A lone glycine, set in a loop between helices, is the most distinctive residue of this site on the bacterial regulatory protein ArsR. Around it lie hydrophobic side chains, bordered by acidic residues and arginines. The binder is a helical miniprotein of 73 residues. All structures and binding effects described here are computed predictions, and none has been measured.

Target sequence: MARQLVHPDLRNVSIAQVLSALGDPARLRIMTVLGDGEEHPRGDFDIGVGPSTLSHHMKTLREAGLTQHRLEGTRCFVSLRKDAMRRFPELLESVLEAFTAEVSGVLRTTPR

Starting binder sequence: MSFAASRRLTPRERRAARRYQRKIARAIRRAFRRDGEPITRAEVRDLVLHLFVALSGGGNPEEYAELLDEVLQ

Backbone model:
């Protein structure tokens, strides 16, 4: 029997938890990758953080109900959770649009 | 601290930021209303500002706050 990760019931996830999960640049980069609507191997995310930090961000997104994580043997595949997209469509759409490459340049005010 | 040390947004950048601030503020209010939870203007302001700082990769929160105060009245 294949083991799977526990995902929250969206009725038990607060709006504040969702907004907290979106309030981090690394998690927004993850969500932008997932915006294509496809599954992505967790190990293939290259967002400029180390593996333990990536795992923590992935857990935060899963616990906020934003991402679906599917185990297949030793591999984990991540995608946008479809019922989260249906519950918060305007919120998720507006945040992801604001973060796209077109808007990201407009919103930057500090040198890196 | 001097705000002149950071580059301010261009008029085009300000218009885009205002547009997205308005969309996000509306989405937050609708989500709280759908759940039957009250939310104050100050709480909406803080949530949107936090998101915009995160979206910009740590941009200048003072300028985003100026724009947001206009958006929220």

Each trial alters the best binder so far, called the incumbent, and is compared with it.

## Trial 1: Ala27→Glu

Ala27, in the binder's first helix, rests against target Glu90 and Leu91. Changing it to glutamate is expected to hurt. Both contacts persist, but the new carboxylate lies near that of Glu90, making repulsion the likely cause.

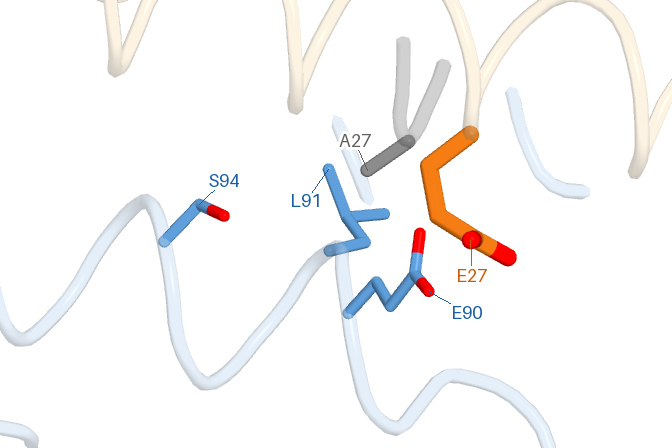
Ala27→Glu beside target Glu90, Leu91 and Ser94, with the old side chain gray, the new one orange and target residues blue. In every panel, a dashed line is a polar contact in that particular model; the discussion ignores those that don't recur across predictions.

## Trial 2: Leu47→Gln

Glutamine replaces Leu47, which touches target Leu19 from the second helix. The variant ranks higher and becomes the incumbent. Gln47 still meets Leu19, while binder Arg7 and Glu13 gain hydrogen bonds to target Thr109. The local contacts do not explain the improvement.

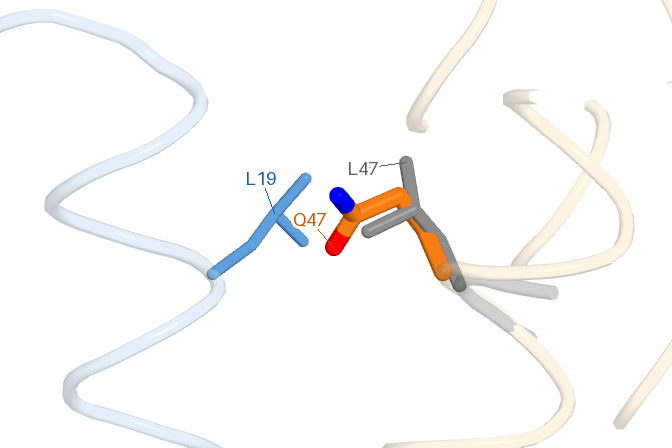
Leu47→Gln beside target Leu19.

## Trial 3: Met1→Ala and Ile24→Leu

Met1 has no lasting target contact, whereas Ile24, in the first helix, lies against target Ser94 and Val95. The pair of changes ranks lower. Ala1 stays free and Leu24 keeps both neighbors, but binder Arg7 loses its hydrogen bond. Isoleucine's branching may fit better, although neither change is tested alone.

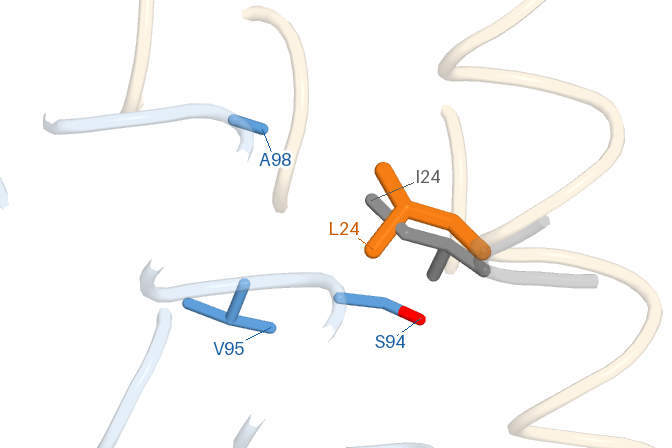
Ile24→Leu with target Ser94, Val95 and Ala98.

## Trial 4: Ala54→Tyr

Ala54, in the second helix, sits against the target loop at Gly23 and Asp24. Tyrosine here is expected to hurt. It finds no stable contact, and binder Arg7 trades its hydrogen bond for a position near the similarly charged target Arg108. The loop probably leaves too little room for a ring.

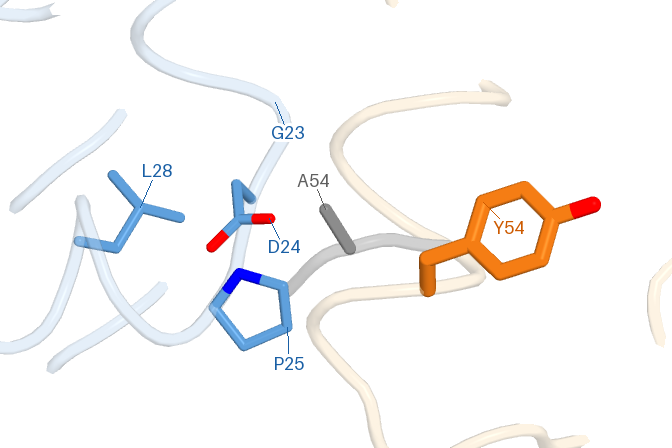
Ala54→Tyr with target Gly23, Asp24, Pro25 and Leu28.

## Trial 5: Lys23→His and Ala54→Leu

Binder Lys23 forms a salt bridge from the first helix to target Glu97, and Ala54 adjoins the glycine loop. With both changed, the design is far less likely to bind, by the model. His23 only grazes target Ser94, Leu54 retains just Gly23, and binder Leu51 parts from target Leu22. Lost charge pairing and crowding at the loop may both contribute.

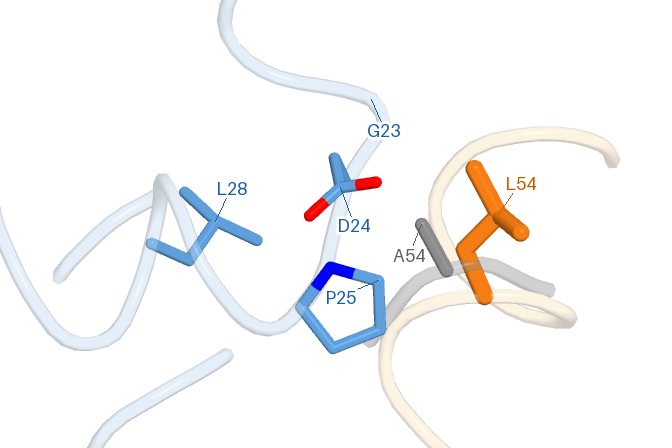
Ala54→Leu with target Gly23, Asp24, Pro25 and Leu28.

## Trial 6: Phe52→Tyr and Leu55→Ile

In the second helix, Phe52 has no regular partner, while Leu55 touches target Leu28, Ala98 and Phe99. The double change ranks higher and is carried forward. Tyr52 reaches target Ala98 and hydrogen-bonds to Glu102; Ile55 meets Val95, Ala98, Phe99 and Glu102. Fuller coverage of this target helix may outweigh the loss of both bonds to Thr109, but the credit cannot be divided.

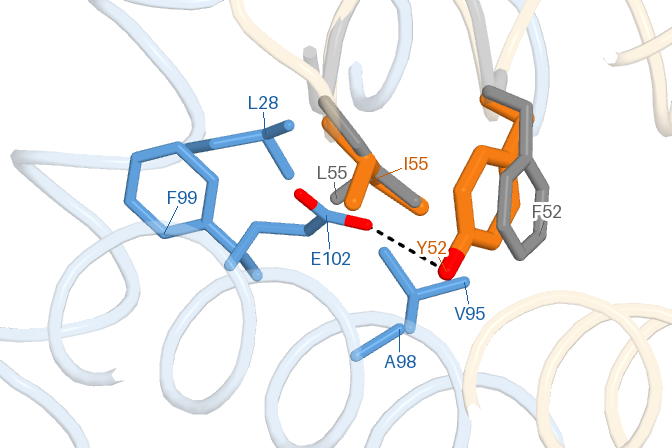
Phe52→Tyr and Leu55→Ile with target Leu28, Val95, Ala98, Phe99 and Glu102.

## Trial 7: Ala27→Tyr

Ala27, still against target Glu90 and Leu91, now becomes tyrosine. The result ranks lower. Tyr27 hydrogen-bonds to Glu90 and touches Ser94 instead of Leu91, while binder Asp35 leaves target Ile15 and binder Tyr52 loses its hydrogen bond. Together with the glutamate result, this suggests a space suited to a small side chain.

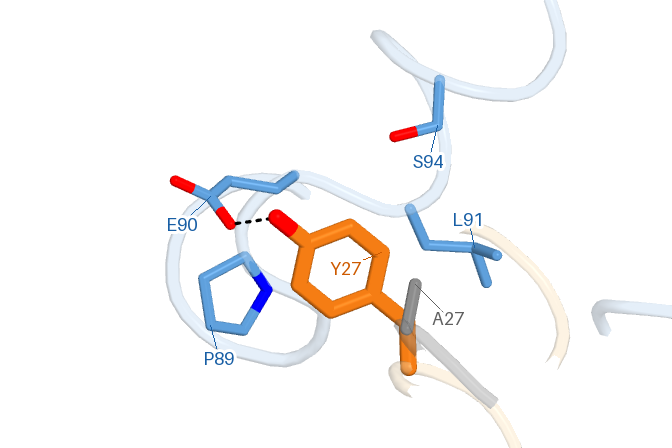
Ala27→Tyr with target Pro89, Glu90, Leu91 and Ser94.

## Trial 8: Arg30→Ala

Arg30, in the first helix, forms a salt bridge with target Glu90. Trimming it to alanine leaves the ranking about level, and the incumbent stays. Ala30 makes no lasting contact, so the bridge seems to add little, as is common for solvent-exposed ion pairs.

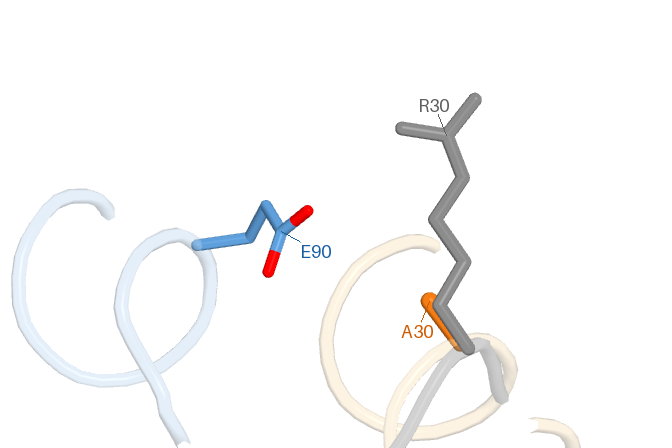
Arg30→Ala with target Glu90.

## Trial 9: Lys23→Tyr and Ile55→Arg

Binder Lys23 pairs with target Glu97, and Ile55 covers the patch around target Ala98 and Phe99. These changes are expected to hurt greatly. Tyr23 rests on target Ser94 without the salt bridge, and Arg55 holds no contact. A charge probably suits the hydrophobic patch poorly, though the lost bridge may also matter.

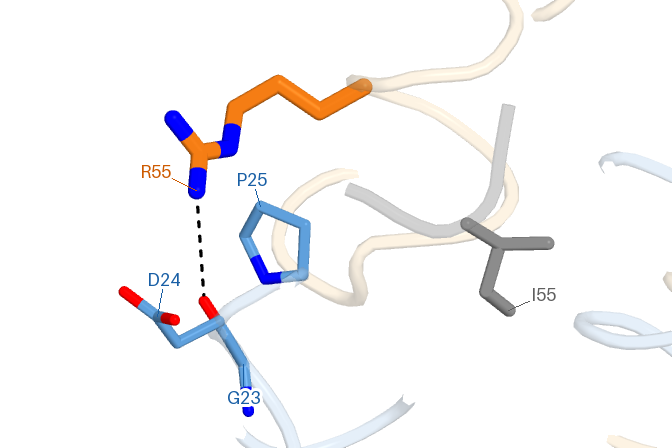
Ile55→Arg with target Gly23, Asp24 and Pro25, the old binder superimposed on the new pose.

## Trial 10: Glu37→Met

Methionine replaces Glu37, a loop residue that just brushes target Ile15. Predicted binding is essentially unchanged, and the change is dropped. Met37 does not settle on the target, which may be why its hydrophobicity brings nothing.

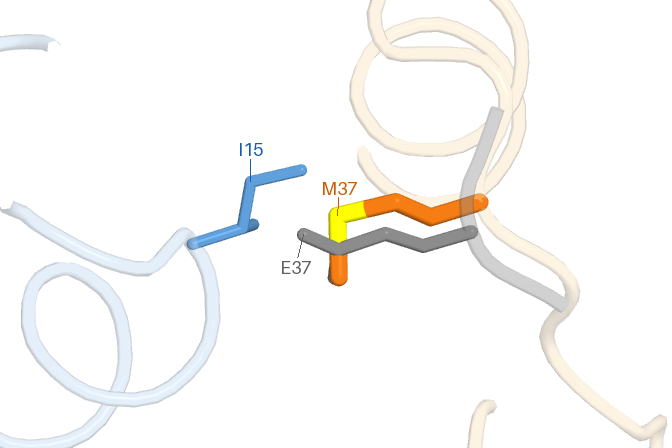
Glu37→Met with target Ile15.

## Trial 11: Ala31→Arg

Ala31 touches target Ile15 from the first helix. The arginine variant ranks alongside the incumbent and is not kept. Arg31 retains Ile15, adds target Phe88 and hydrogen-bonds to the backbone of target Arg87, whose positive charge may cancel these gains.

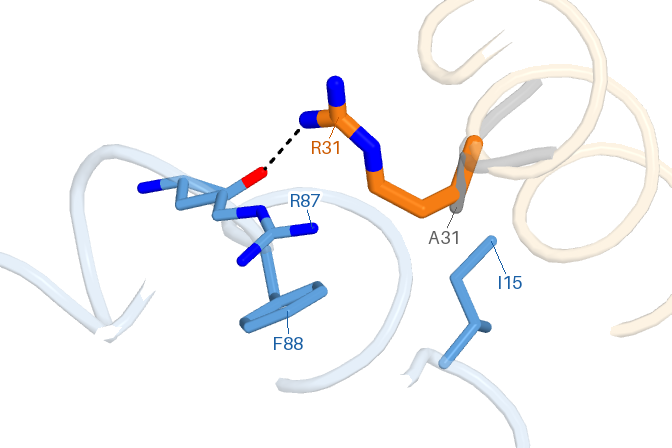
Ala31→Arg with target Ile15, Arg87 and Phe88.

## Trial 12: Arg34→Tyr

Arg34, a turn further along, lies against target Arg87 and bonds to its backbone. Tyrosine is expected neither to help nor to hurt, so arginine remains. Tyr34 has no persistent contact; relief from repulsion may offset the lost bond.

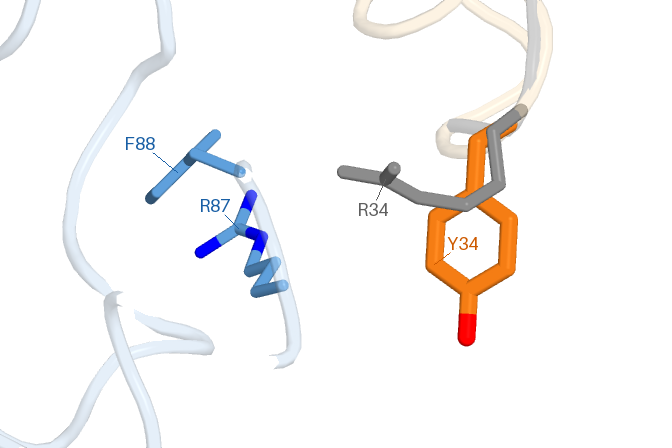
Arg34→Tyr with target Arg87 and Phe88.

## Trial 13: Arg7→Lys

Arg7, in a binder loop, has no steady partner in this incumbent. Lysine ranks about the same and is not adopted. It too stays free, consistent with a position that contributes little.

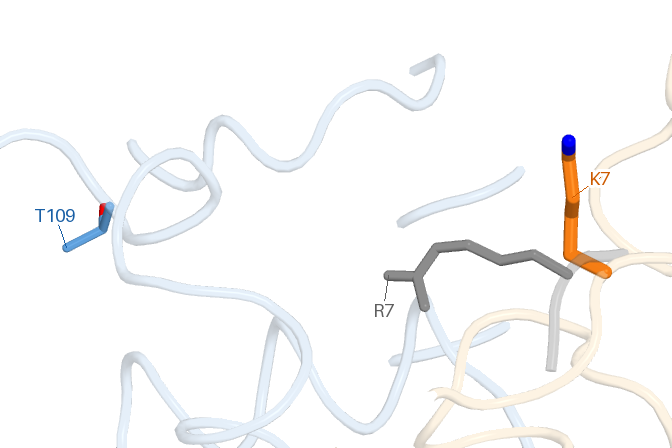
Arg7→Lys with target Thr109.

## Trial 14: Phe32→Met and Ser56→Arg

Phe32, in the first helix, leans on target Ile15, and Ser56, in the second, scarcely reaches target Glu102. The variant is less likely to bind, by the model. Met32 keeps Ile15 and Arg56 gains a salt bridge to Glu102, but binder Ala54 loses target Pro25. Losing the rigid ring or shifting the second helix could be responsible.

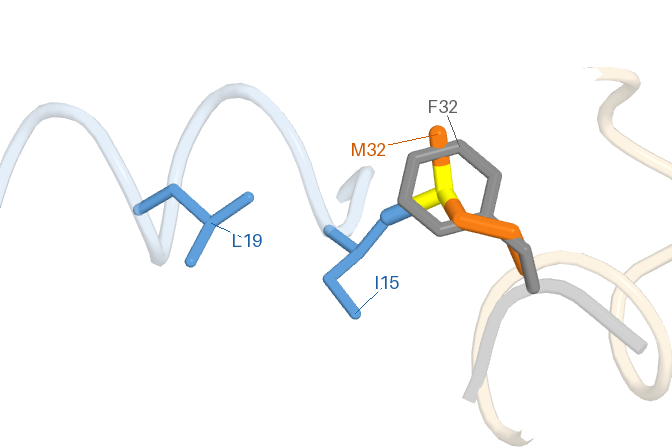
Phe32→Met with target Ile15 and Leu19.

## Trial 15: Gly59→Ala

Gly59 lies in the loop after the second helix, without stable target contact. Alanine is expected to help, and this design becomes the incumbent. Ala59 is equally detached, while the hydrogen bond to target Glu102 passes from binder Tyr52 to Tyr64 in the third helix. Alanine may act indirectly by restricting the loop's flexibility.

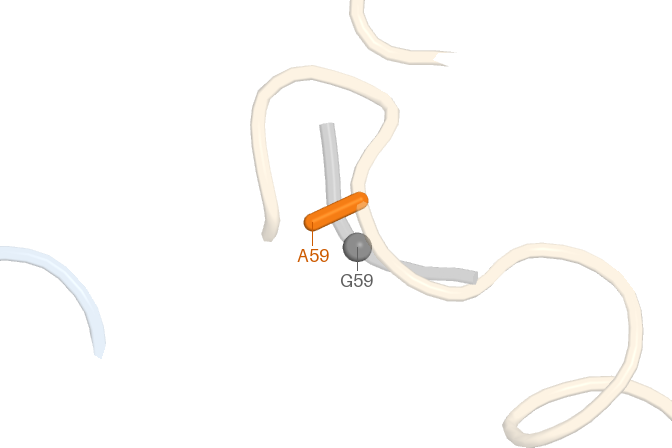
Gly59→Ala, with no target residue near enough to draw.

## Trial 16: Arg12→Tyr and Leu51→Asp

Arg12, in the first helix, hydrogen-bonds to the backbone of target Val106, and Leu51, in the second, contacts target Leu22. The variant ranks far lower. It cannot be placed reliably on the target, so its contacts are unknown. Burying aspartate against leucine is a plausible cause, but the change at position 12 may share the blame.

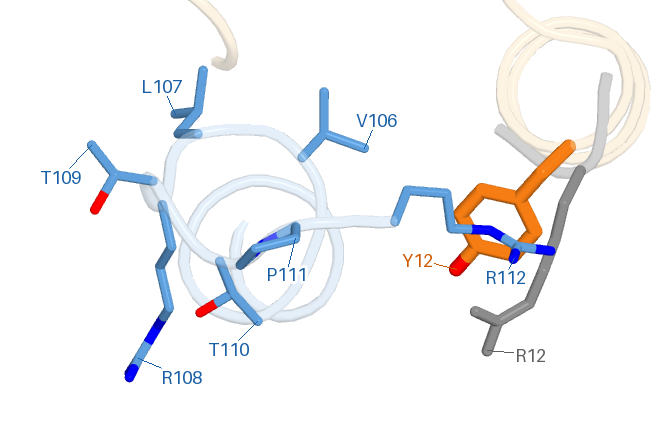
Arg12→Tyr with target residues Val106 through Arg112.

## The resulting design

The best design overall comes from trial 15. It carries Leu47→Gln, Phe52→Tyr, Leu55→Ile and Gly59→Ala, and ranks far higher than the start.

Final binder sequence: MSFAASRRLTPRERRAARRYQRKIARAIRRAFRRDGEPITRAEVRDQVLHLYVAISGGANPEEYAELLDEVLQ

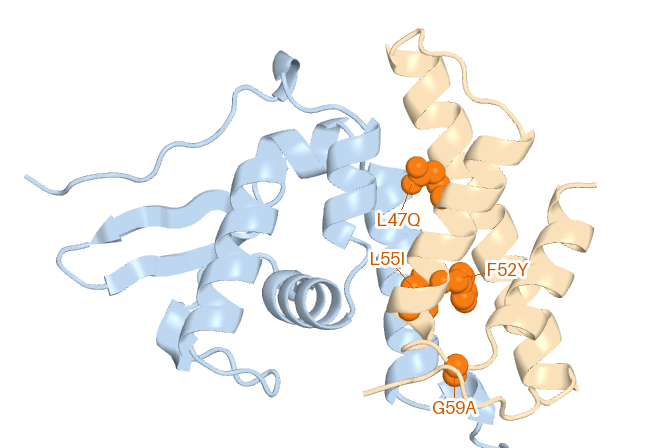
The final complex, with the target pale blue, the binder pale orange and side chains that differ from the start as orange spheres.

## What ArsR wants from a binder

The predictions favor a largely hydrophobic face spread over two helices. On the first, Tyr20, Ile24, Ile28 and Phe32 cover target Ala98, Val95, Leu19 and Ile15, respectively. On the second, Leu51 meets target Leu22 and Ile55 meets Ala98 and Phe99. Alanine is preferred at binder positions 27 and 54, where space appears tight, and over glycine at loop position 59.

Among polar residues, the predictions favor glutamine at binder position 47 and, less certainly, Lys23 opposite target Glu97 and a tyrosine within reach of target Glu102. Binder positions 7, 30, 31, 34 and 37 tolerate the replacements tried. The modelled outcomes argue against bulk at 27 or 54, an acid facing target Glu90 and, on the evidence of paired changes only, charge at 51 or 55.